Researcher: The target is a Clostridium Fe-S oxidoreductase: MKDILNFNDLIDALSECCLGEDVCKCCKNEKCLVGYCRKNLVTALKKDITIIDGAMKKIPLFDAKLFDEKSVIDAIGLTLCQCRNCSEYHNEDCIVNIFRSACEVILLGNPHEYEGSVLMYIKSIRKINDEIGCKIYDSYLKHKNSSDN

The starting minibinder is: QRPYSLIRAQVLADLEIKPPEEAPKDGTVVFEPREPLTSKNRPRYKSKIEDGKVILTDPDTGNVYIVEHIDHNKLIVTVNGVKYLVKVVEPN

Here is the predicted structure of the unmutated complex.
Amino acid sequence: MKDILNFNDLIDALSECCLGEDVCKCCKNEKCLVGYCRKNLVTALKKDITIIDGAMKKIPLFDAKLFDEKSVIDAIGLTLCQCRNCSEYHNEDCIVNIFRSACEVILLGNPHEYEGSVLMYIKSIRKINDEIGCKIYDSYLKHKNSSDN
Amino acid sequence: QRPYSLIRAQVLADLEIKPPEEAPKDGTVVFEPREPLTSKNRPRYKSKIEDGKVILTDPDTGNVYIVEHIDHNKLIVTVNGVKYLVKVVEPN
Repeated sequence: MKDILNFNDLIDALSECCLGEDVCKCCKNEKCLVGYCRKNLVTALKKDITIIDGAMKKIPLFDAKLFDEKSVIDAIGLTLCQCRNCSEYHNEDCIVNIFRSACEVILLGNPHEYEGSVLMYIKSIRKINDEIGCKIYDSYLKHKNSSDN
Repeated sequence: QRPYSLIRAQVLADLEIKPPEEAPKDGTVVFEPREPLTSKNRPRYKSKIEDGKVILTDPDTGNVYIVEHIDHNKLIVTVNGVKYLVKVVEPN
């Protein structure tokens, strides 16, 4: 099955992660985990590229803001559904890896490498946090079922 | 809604587990996270939003944390009626 990236869907998914203007007072893209992902997705879309050199190293690991956990889990599930067999996982600065890694920082505190298949990835996340891993898998299945219909 | 981040959960747990040796007169505390972390053994808070504040309740202890965002690395956290200014500082 060929992977299908829809950057607008990914940007929309990130928009659900924010808690709203009255909670999140200031959004500085280079210092916000969600804002950083959106900036890179917009750049990737506008330039028709999938790799942004050095972007993984600039993920704002110390962003202290809170995000909507359910929406972040759903964002990861969406990326797994869109890019199950994509060779772009071989490059750490691939936009999909940057997106997933920023979400992992929100949920788990640190980026994680993709293990080469969705099931292996889920297994590795469950070792760190079983509940989060199971919820990501449920989200992946939900997105997969919608796209197959 | 369940707004939750493992980095923020670790900062809040550090406030609970290791209170500062010396509280500032104005109740201001600065924290530095020790490392980028895996989320082992952190409590899963119940959360809600009221008046632009995130209210977290630890279901095991009943402790309530009221979180107000100031900036990406600055929070006001109220723990049991005491306000703390929490600044997350990047390691060198």

Modeller: All structures and binding changes here are computed predictions, not measurements.

Researcher: The first design changes the binder's proline 3 to leucine, valine 67 to isoleucine and histidine 69 to arginine. Pro3 grazes target Glu69, Val67 rests on target Leu66, and His69 lies against target Lys65 and Leu66, hydrogen-bonding to the latter's backbone. Tell me whether this affects binding.

Modeller: It seems to: predicted binding weakens greatly, with no reliable placement. Larger side chains may crowd target Leu66. The starting sequence remains the working design.

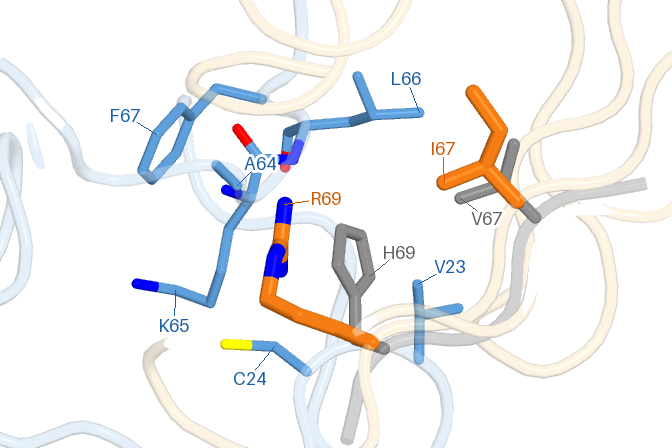
Histidine 69 to arginine and valine 67 to isoleucine, overlaid on the earlier pose near target Lys65 and Leu66, with old side chains gray, new ones orange and target residues blue. Dashes in these pictures mark polar contacts in a single prediction; the discussion ignores those that don't recur across predictions.

Researcher: Take tyrosine 4 to tryptophan, leucine 6 to methionine and aspartate 71 to tryptophan. Tyr4 brushes target Phe67 and Glu69, Leu6 meets target Leu107, and Asp71 skims target Cys26 and Lys65. Is predicted binding preserved, improved or reduced?

Modeller: Greatly reduced, and the binder's position is uncertain. Two bulky indole rings may be hard to accommodate.

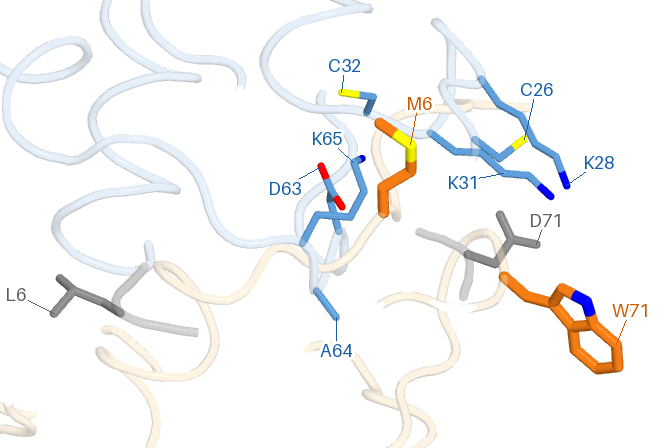
Aspartate 71 to tryptophan and leucine 6 to methionine, overlaid on the earlier pose near target Cys26 and Lys65.

Researcher: What do tyrosine 4 to phenylalanine, isoleucine 70 to leucine and proline 91 to isoleucine do to the complex's predicted strength? Tyr4 has those light contacts, Ile70 grazes target Cys26, and Pro91 sits on target Phe62.

Modeller: They weaken it, leaving no dependable pose. Losing tyrosine's hydroxyl or proline's rigidity could matter, but the contacts don't settle it.

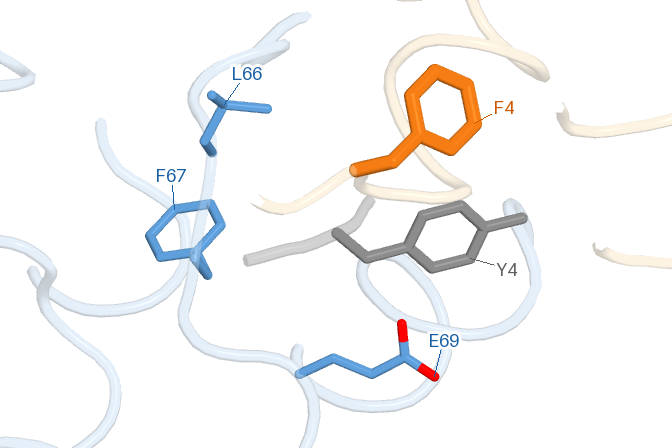
Tyrosine 4 to phenylalanine, beside target Leu66, Phe67 and Glu69.

Researcher: Consider arginine 2 to glutamine, glutamate 35 to lysine and proline 36 to leucine. Arg2 is near the similarly charged target Lys135, Glu35 has no lasting contact, and Pro36 meets target Asn110. In the model, does the complex tighten or loosen?

Modeller: It tightens, and this becomes the working design. Gln2 forms a backbone-to-backbone hydrogen bond with target Glu69, and binder Ser5 now rests on target Leu66. Lys35 stays free, while Leu36 brushes target Leu108, Gly109 and Asn110. A better-seated N-terminus may explain the gain, though no substitution is isolated.

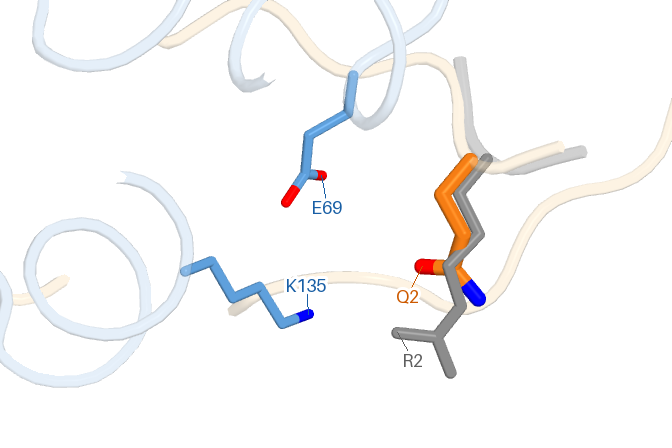
Arginine 2 to glutamine, with target Glu69 and Lys135.

Researcher: Now glutamine 2 to lysine, leucine 36 to proline and isoleucine 70 to lysine. Gln2 and Leu36 have the contacts you just described, and Ile70 has no steady partner. Tell me whether binding changes.

Modeller: It seems to: predicted binding falls sharply, with no trustworthy pose. The modest contacts at stake don't explain such a drop.

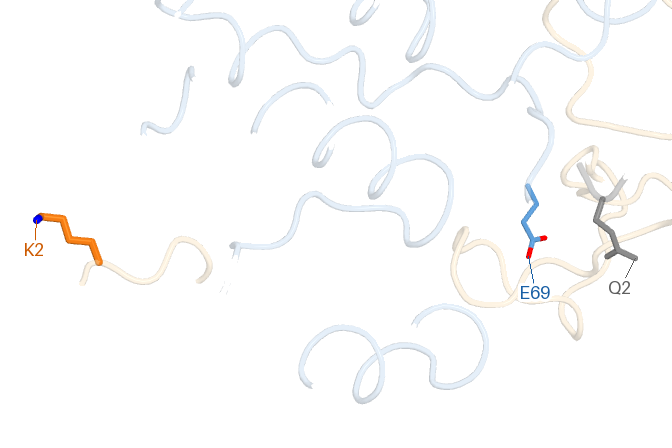
Glutamine 2 to lysine, overlaid on the earlier pose beside target Glu69.

Researcher: Take tyrosine 4 to arginine, leucine 6 to lysine, leucine 36 to methionine and isoleucine 49 to serine. Tyr4 and Leu6 now bond through their backbones to target Phe67 and Ile106 respectively, and lie along target Glu69 and Leu107 to Gly109. Leu36 is peripheral, and Ile49 covers target Leu19 and Val23. Is predicted binding preserved, improved or reduced?

Modeller: Much reduced, without a settled placement. Charged or small polar side chains probably cover these hydrophobic patches poorly.

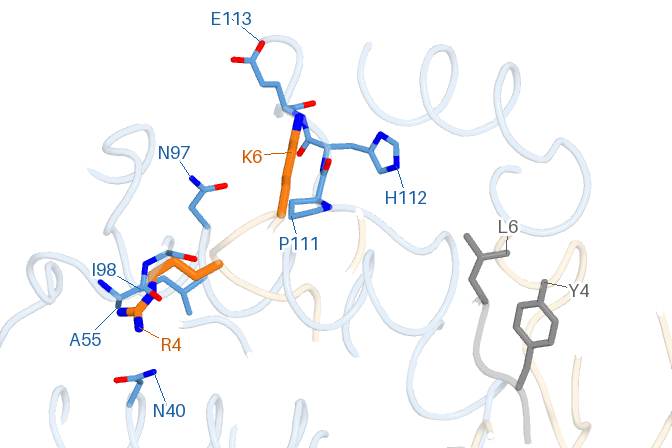
Tyrosine 4 to arginine and leucine 6 to lysine, overlaid on the earlier pose, with target Asn97, Ile98 and Pro111 among the residues drawn.

Researcher: What about proline 3 to aspartate, leucine 37 to lysine and asparagine 73 to tyrosine? Pro3 nestles against target Leu19 and Leu66, Leu37 grazes target Asn110, and Asn73 skims target Phe62 and Ala64. What happens to the modelled strength?

Modeller: It drops steeply, and the pose is unreliable. Proline may both stiffen the N-terminus and suit the two leucines, whereas a carboxylate is costly to bury.

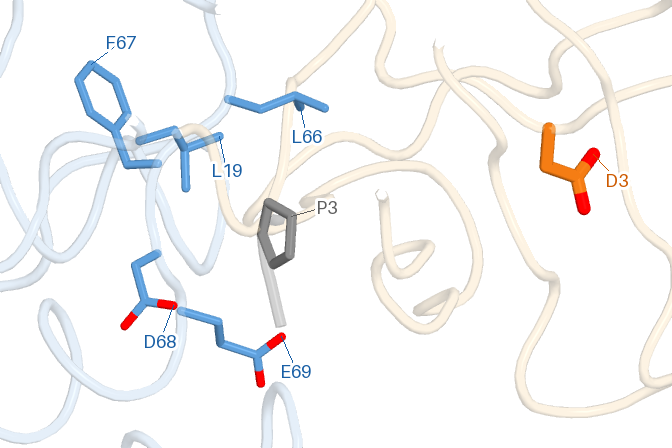
Proline 3 to aspartate, overlaid on the earlier pose near target Leu19 and Leu66.

Researcher: Consider glutamine 2 to asparagine, isoleucine 7 to tyrosine and histidine 69 to glutamine. Gln2 bonds to target Glu69, Ile7 sits on target Phe62 and Ala64, and His69 hydrogen-bonds to the backbones of target Val23 and Leu66. Does the modelled complex tighten or loosen?

Modeller: It loosens. Asn2 only brushes target Asp68 and Lys70, Tyr7 grazes target Val105 and Ile106 instead, and Gln69 keeps just a contact with target Lys65. A new salt bridge from binder Glu68 to target Lys25 apparently cannot replace the lost hydrogen bonds and packing.

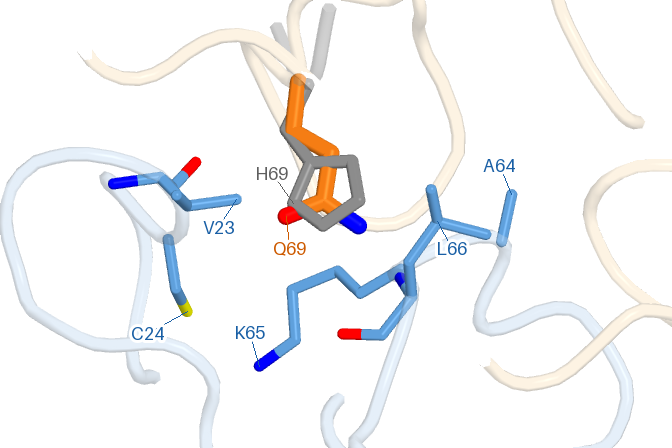
Histidine 69 to glutamine, among target Val23, Lys65 and Leu66.

Researcher: Next come glutamine 2 to lysine, arginine 8 to isoleucine and isoleucine 70 to lysine. Gln2 has its backbone bond, Arg8 leans on target Leu66, and Ile70 is unengaged. Tell me whether binding is affected.

Modeller: It seems so: predicted binding improves greatly, giving a new working design. Lys2 keeps that bond, adds a salt bridge to target Glu69 and bonds to target Asp68 through the backbone. Ile8 covers target Ala64 and Leu66, Lys70 grazes target Lys25, and binder His69 gains packing on target Val23 and Cys24. Charge pairing and hydrophobic fit plausibly help. Yet both lysines fared badly earlier, with Pro36 and Arg8, so context matters.

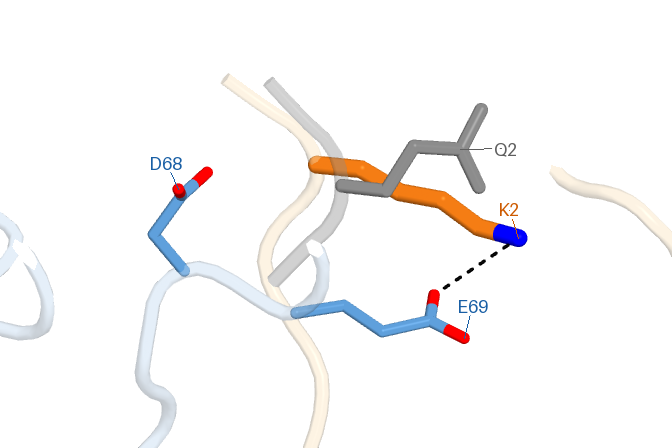
Glutamine 2 to lysine, beside target Asp68 and Glu69.

Researcher: Take lysine 2 to tyrosine, tyrosine 4 to valine, isoleucine 7 to tryptophan and arginine 44 to histidine. Lys2 and Arg44 form salt bridges with target Glu69 and Glu131 respectively, Tyr4 bonds to target Phe67, and Ile7 covers target Phe62 and Ala64. Is predicted binding preserved, improved or reduced?

Modeller: Sharply reduced. Both bridges vanish: Tyr2 moves to target Leu19 and Asp68, and His44 has no steady partner. Val4 merely skims target Leu66 and Phe67, while Trp7 shifts to target Val105 and Gly109. The N-terminal segment appears to slip out of register.

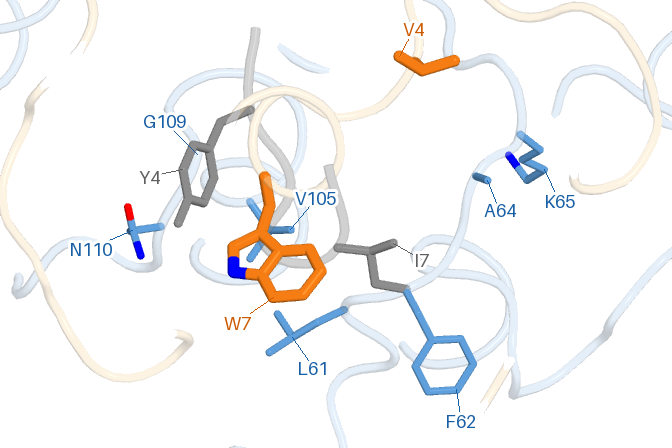
Isoleucine 7 to tryptophan and tyrosine 4 to valine, with the old binder overlaid on the new pose near target Phe62, Ala64 and Val105.

Researcher: What do leucine 36 to valine, histidine 69 to isoleucine and histidine 72 to glycine do to predicted strength? Leu36 now rests on target Leu108 and Gly109, and His69 spans target Val23, Cys24, Lys65 and Leu66. His72 touches target Lys31 and pairs backbones with target Ala64.

Modeller: They weaken it greatly. Val36 just reaches target Asn110, Ile69 retains only target Lys65, and Gly72 disengages. Isoleucine's side chain cannot hydrogen-bond, and glycine may leave its loop too flexible.

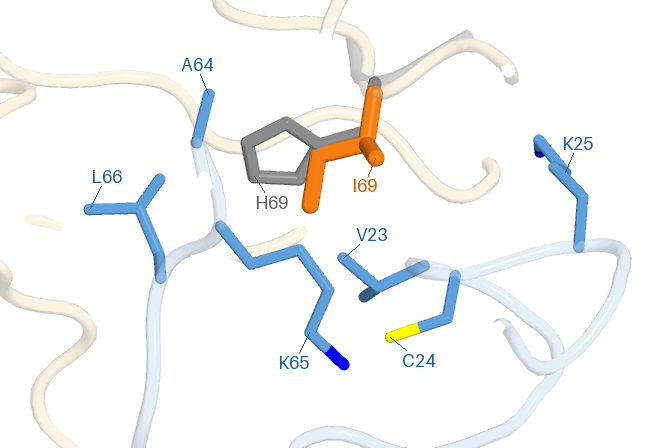
Histidine 69 to isoleucine, near target Val23, Cys24, Lys65 and Leu66.

Researcher: Consider glutamine 1 to tyrosine, isoleucine 7 to tryptophan, histidine 69 to tryptophan and aspartate 71 to valine. Gln1 meets target Leu19 and Asp68, Ile7 and His69 sit as before, and Asp71 skims target Cys26 and Lys65. Does the modelled complex tighten or loosen?

Modeller: It loosens drastically, with no credible pose. The large rings probably overfill spaces that suit isoleucine and histidine.

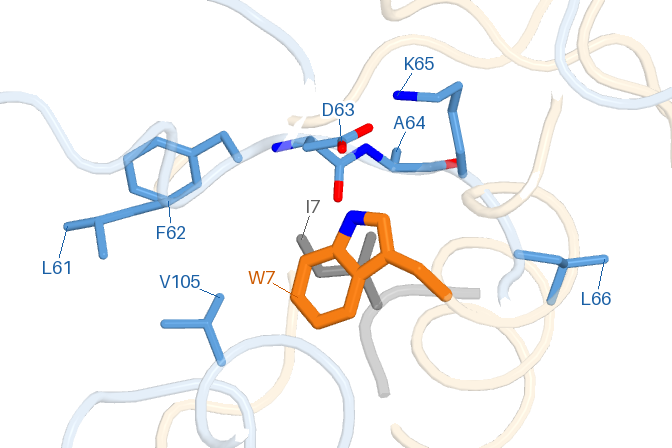
Isoleucine 7 to tryptophan, overlaid on the earlier pose near target Phe62 and Ala64.

Researcher: Now serine 5 to asparagine, leucine 6 to phenylalanine, leucine 37 to glutamate and lysine 70 to glutamate. Ser5 bonds to target Lys65's backbone and touches target Leu66, while Leu6 lies on target Leu108 and Gly109. Leu37 and Lys70 graze target Ile128 and Lys25 respectively. Tell me whether binding changes.

Modeller: It seems to: predicted binding improves, and this becomes the working design. Asn5 bonds to the backbones of both target Asp63 and Lys65, and Phe6 extends its coverage to target Leu107. Glu37 still grazes target Ile128, and Glu70 is free. The amide's reach and the ring's breadth are likely contributors, though neither is tested alone.

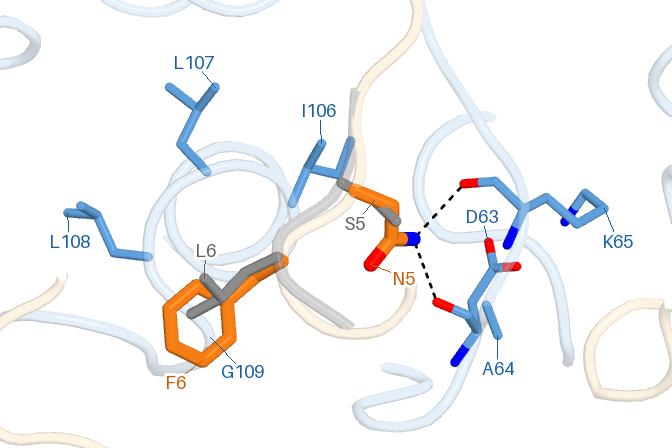
Leucine 6 to phenylalanine and serine 5 to asparagine, with target Asp63 to Lys65 and Ile106 to Gly109.

Researcher: Take proline 3 to asparagine, phenylalanine 6 to alanine and histidine 72 to phenylalanine. Pro3 covers target Leu19 and Leu66, Phe6 has that broad contact, and His72 holds target Lys31 and Ala64. Is predicted binding preserved, improved or reduced?

Modeller: Heavily reduced, and the placement is doubtful. Asn3 and Ala6 presumably give up hydrophobic coverage, while Phe72 lacks histidine's polarity.

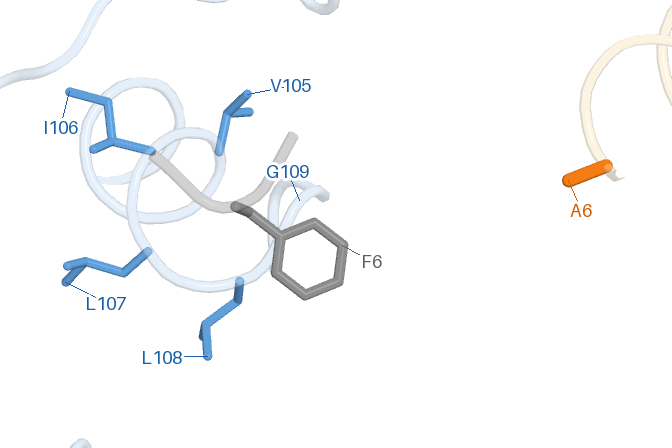
Phenylalanine 6 to alanine, overlaid on the earlier pose beside target Val105 to Gly109.

Researcher: What do asparagine 5 to threonine, arginine 42 to histidine and glutamate 90 to histidine do to predicted strength? Asn5 has its two hydrogen bonds, Arg42 forms salt bridges with target Glu69 and Glu131, and Glu90 touches target Phe62.

Modeller: They weaken it greatly. His90 keeps its contact, but Thr5 loses both bonds while still touching target Lys65 and Leu66, and His42 disengages. Binder Ile8 also leaves target Ala64 to Leu66. Shorter side chains probably cannot reach those polar partners.

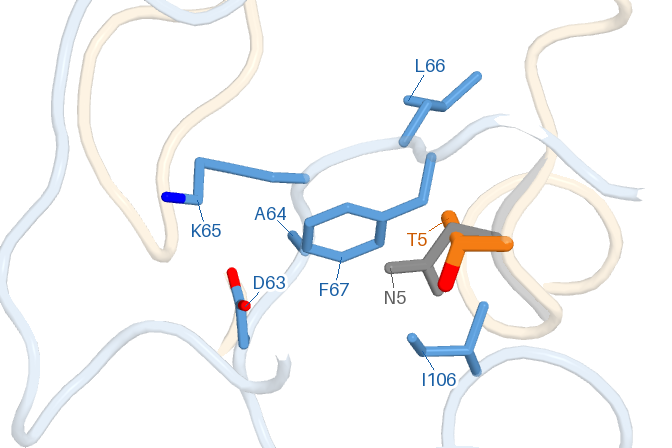
Asparagine 5 to threonine, beside target Asp63 to Phe67.

Researcher: Which design is best overall?

Modeller: The one that introduces Asn5 and Phe6, predicted to bind far better than the start, with a confident interface: QKPYNFIIAQVLADLEIKPPEEAPKDGTVVFEPRKLETSKNRPRYKSKIEDGKVILTDPDTGNVYIVEHEDHNKLIVTVNGVKYLVKVVEPN

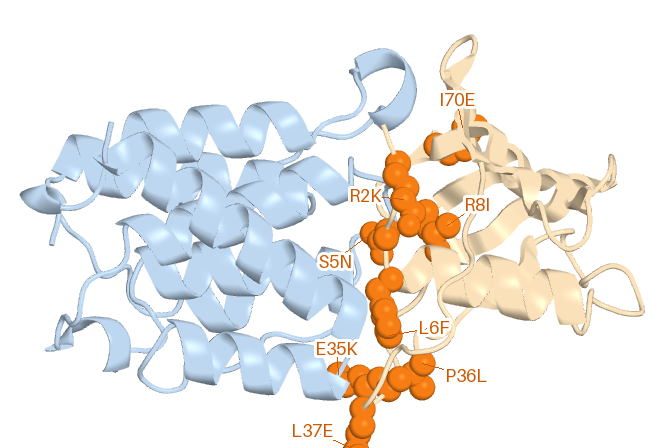
The whole final complex, with the target pale blue, the binder pale orange and side chains that differ from the start as orange spheres.

Researcher: What does this target want from a binder?

Modeller: The predictions favor an N-terminal segment fitted along target Phe62 to Glu69. In the binder, that means Pro3 against the target leucines, Tyr4 beside target Leu107, an amide at 5 for backbone hydrogen bonds, a broad hydrophobe at 6, and compact branched ones at 7 and 8. Long cations at 2 and 42 pair with the target's glutamates. His69 and His72 combine packing with hydrogen bonding, and Ile49 covers target Leu19 and Val23.

They disfavor large aromatics at 7 and 69, charges on the hydrophobic contacts, and shorter side chains at the salt bridges. Since every design changes several residues together, each preference is an inference.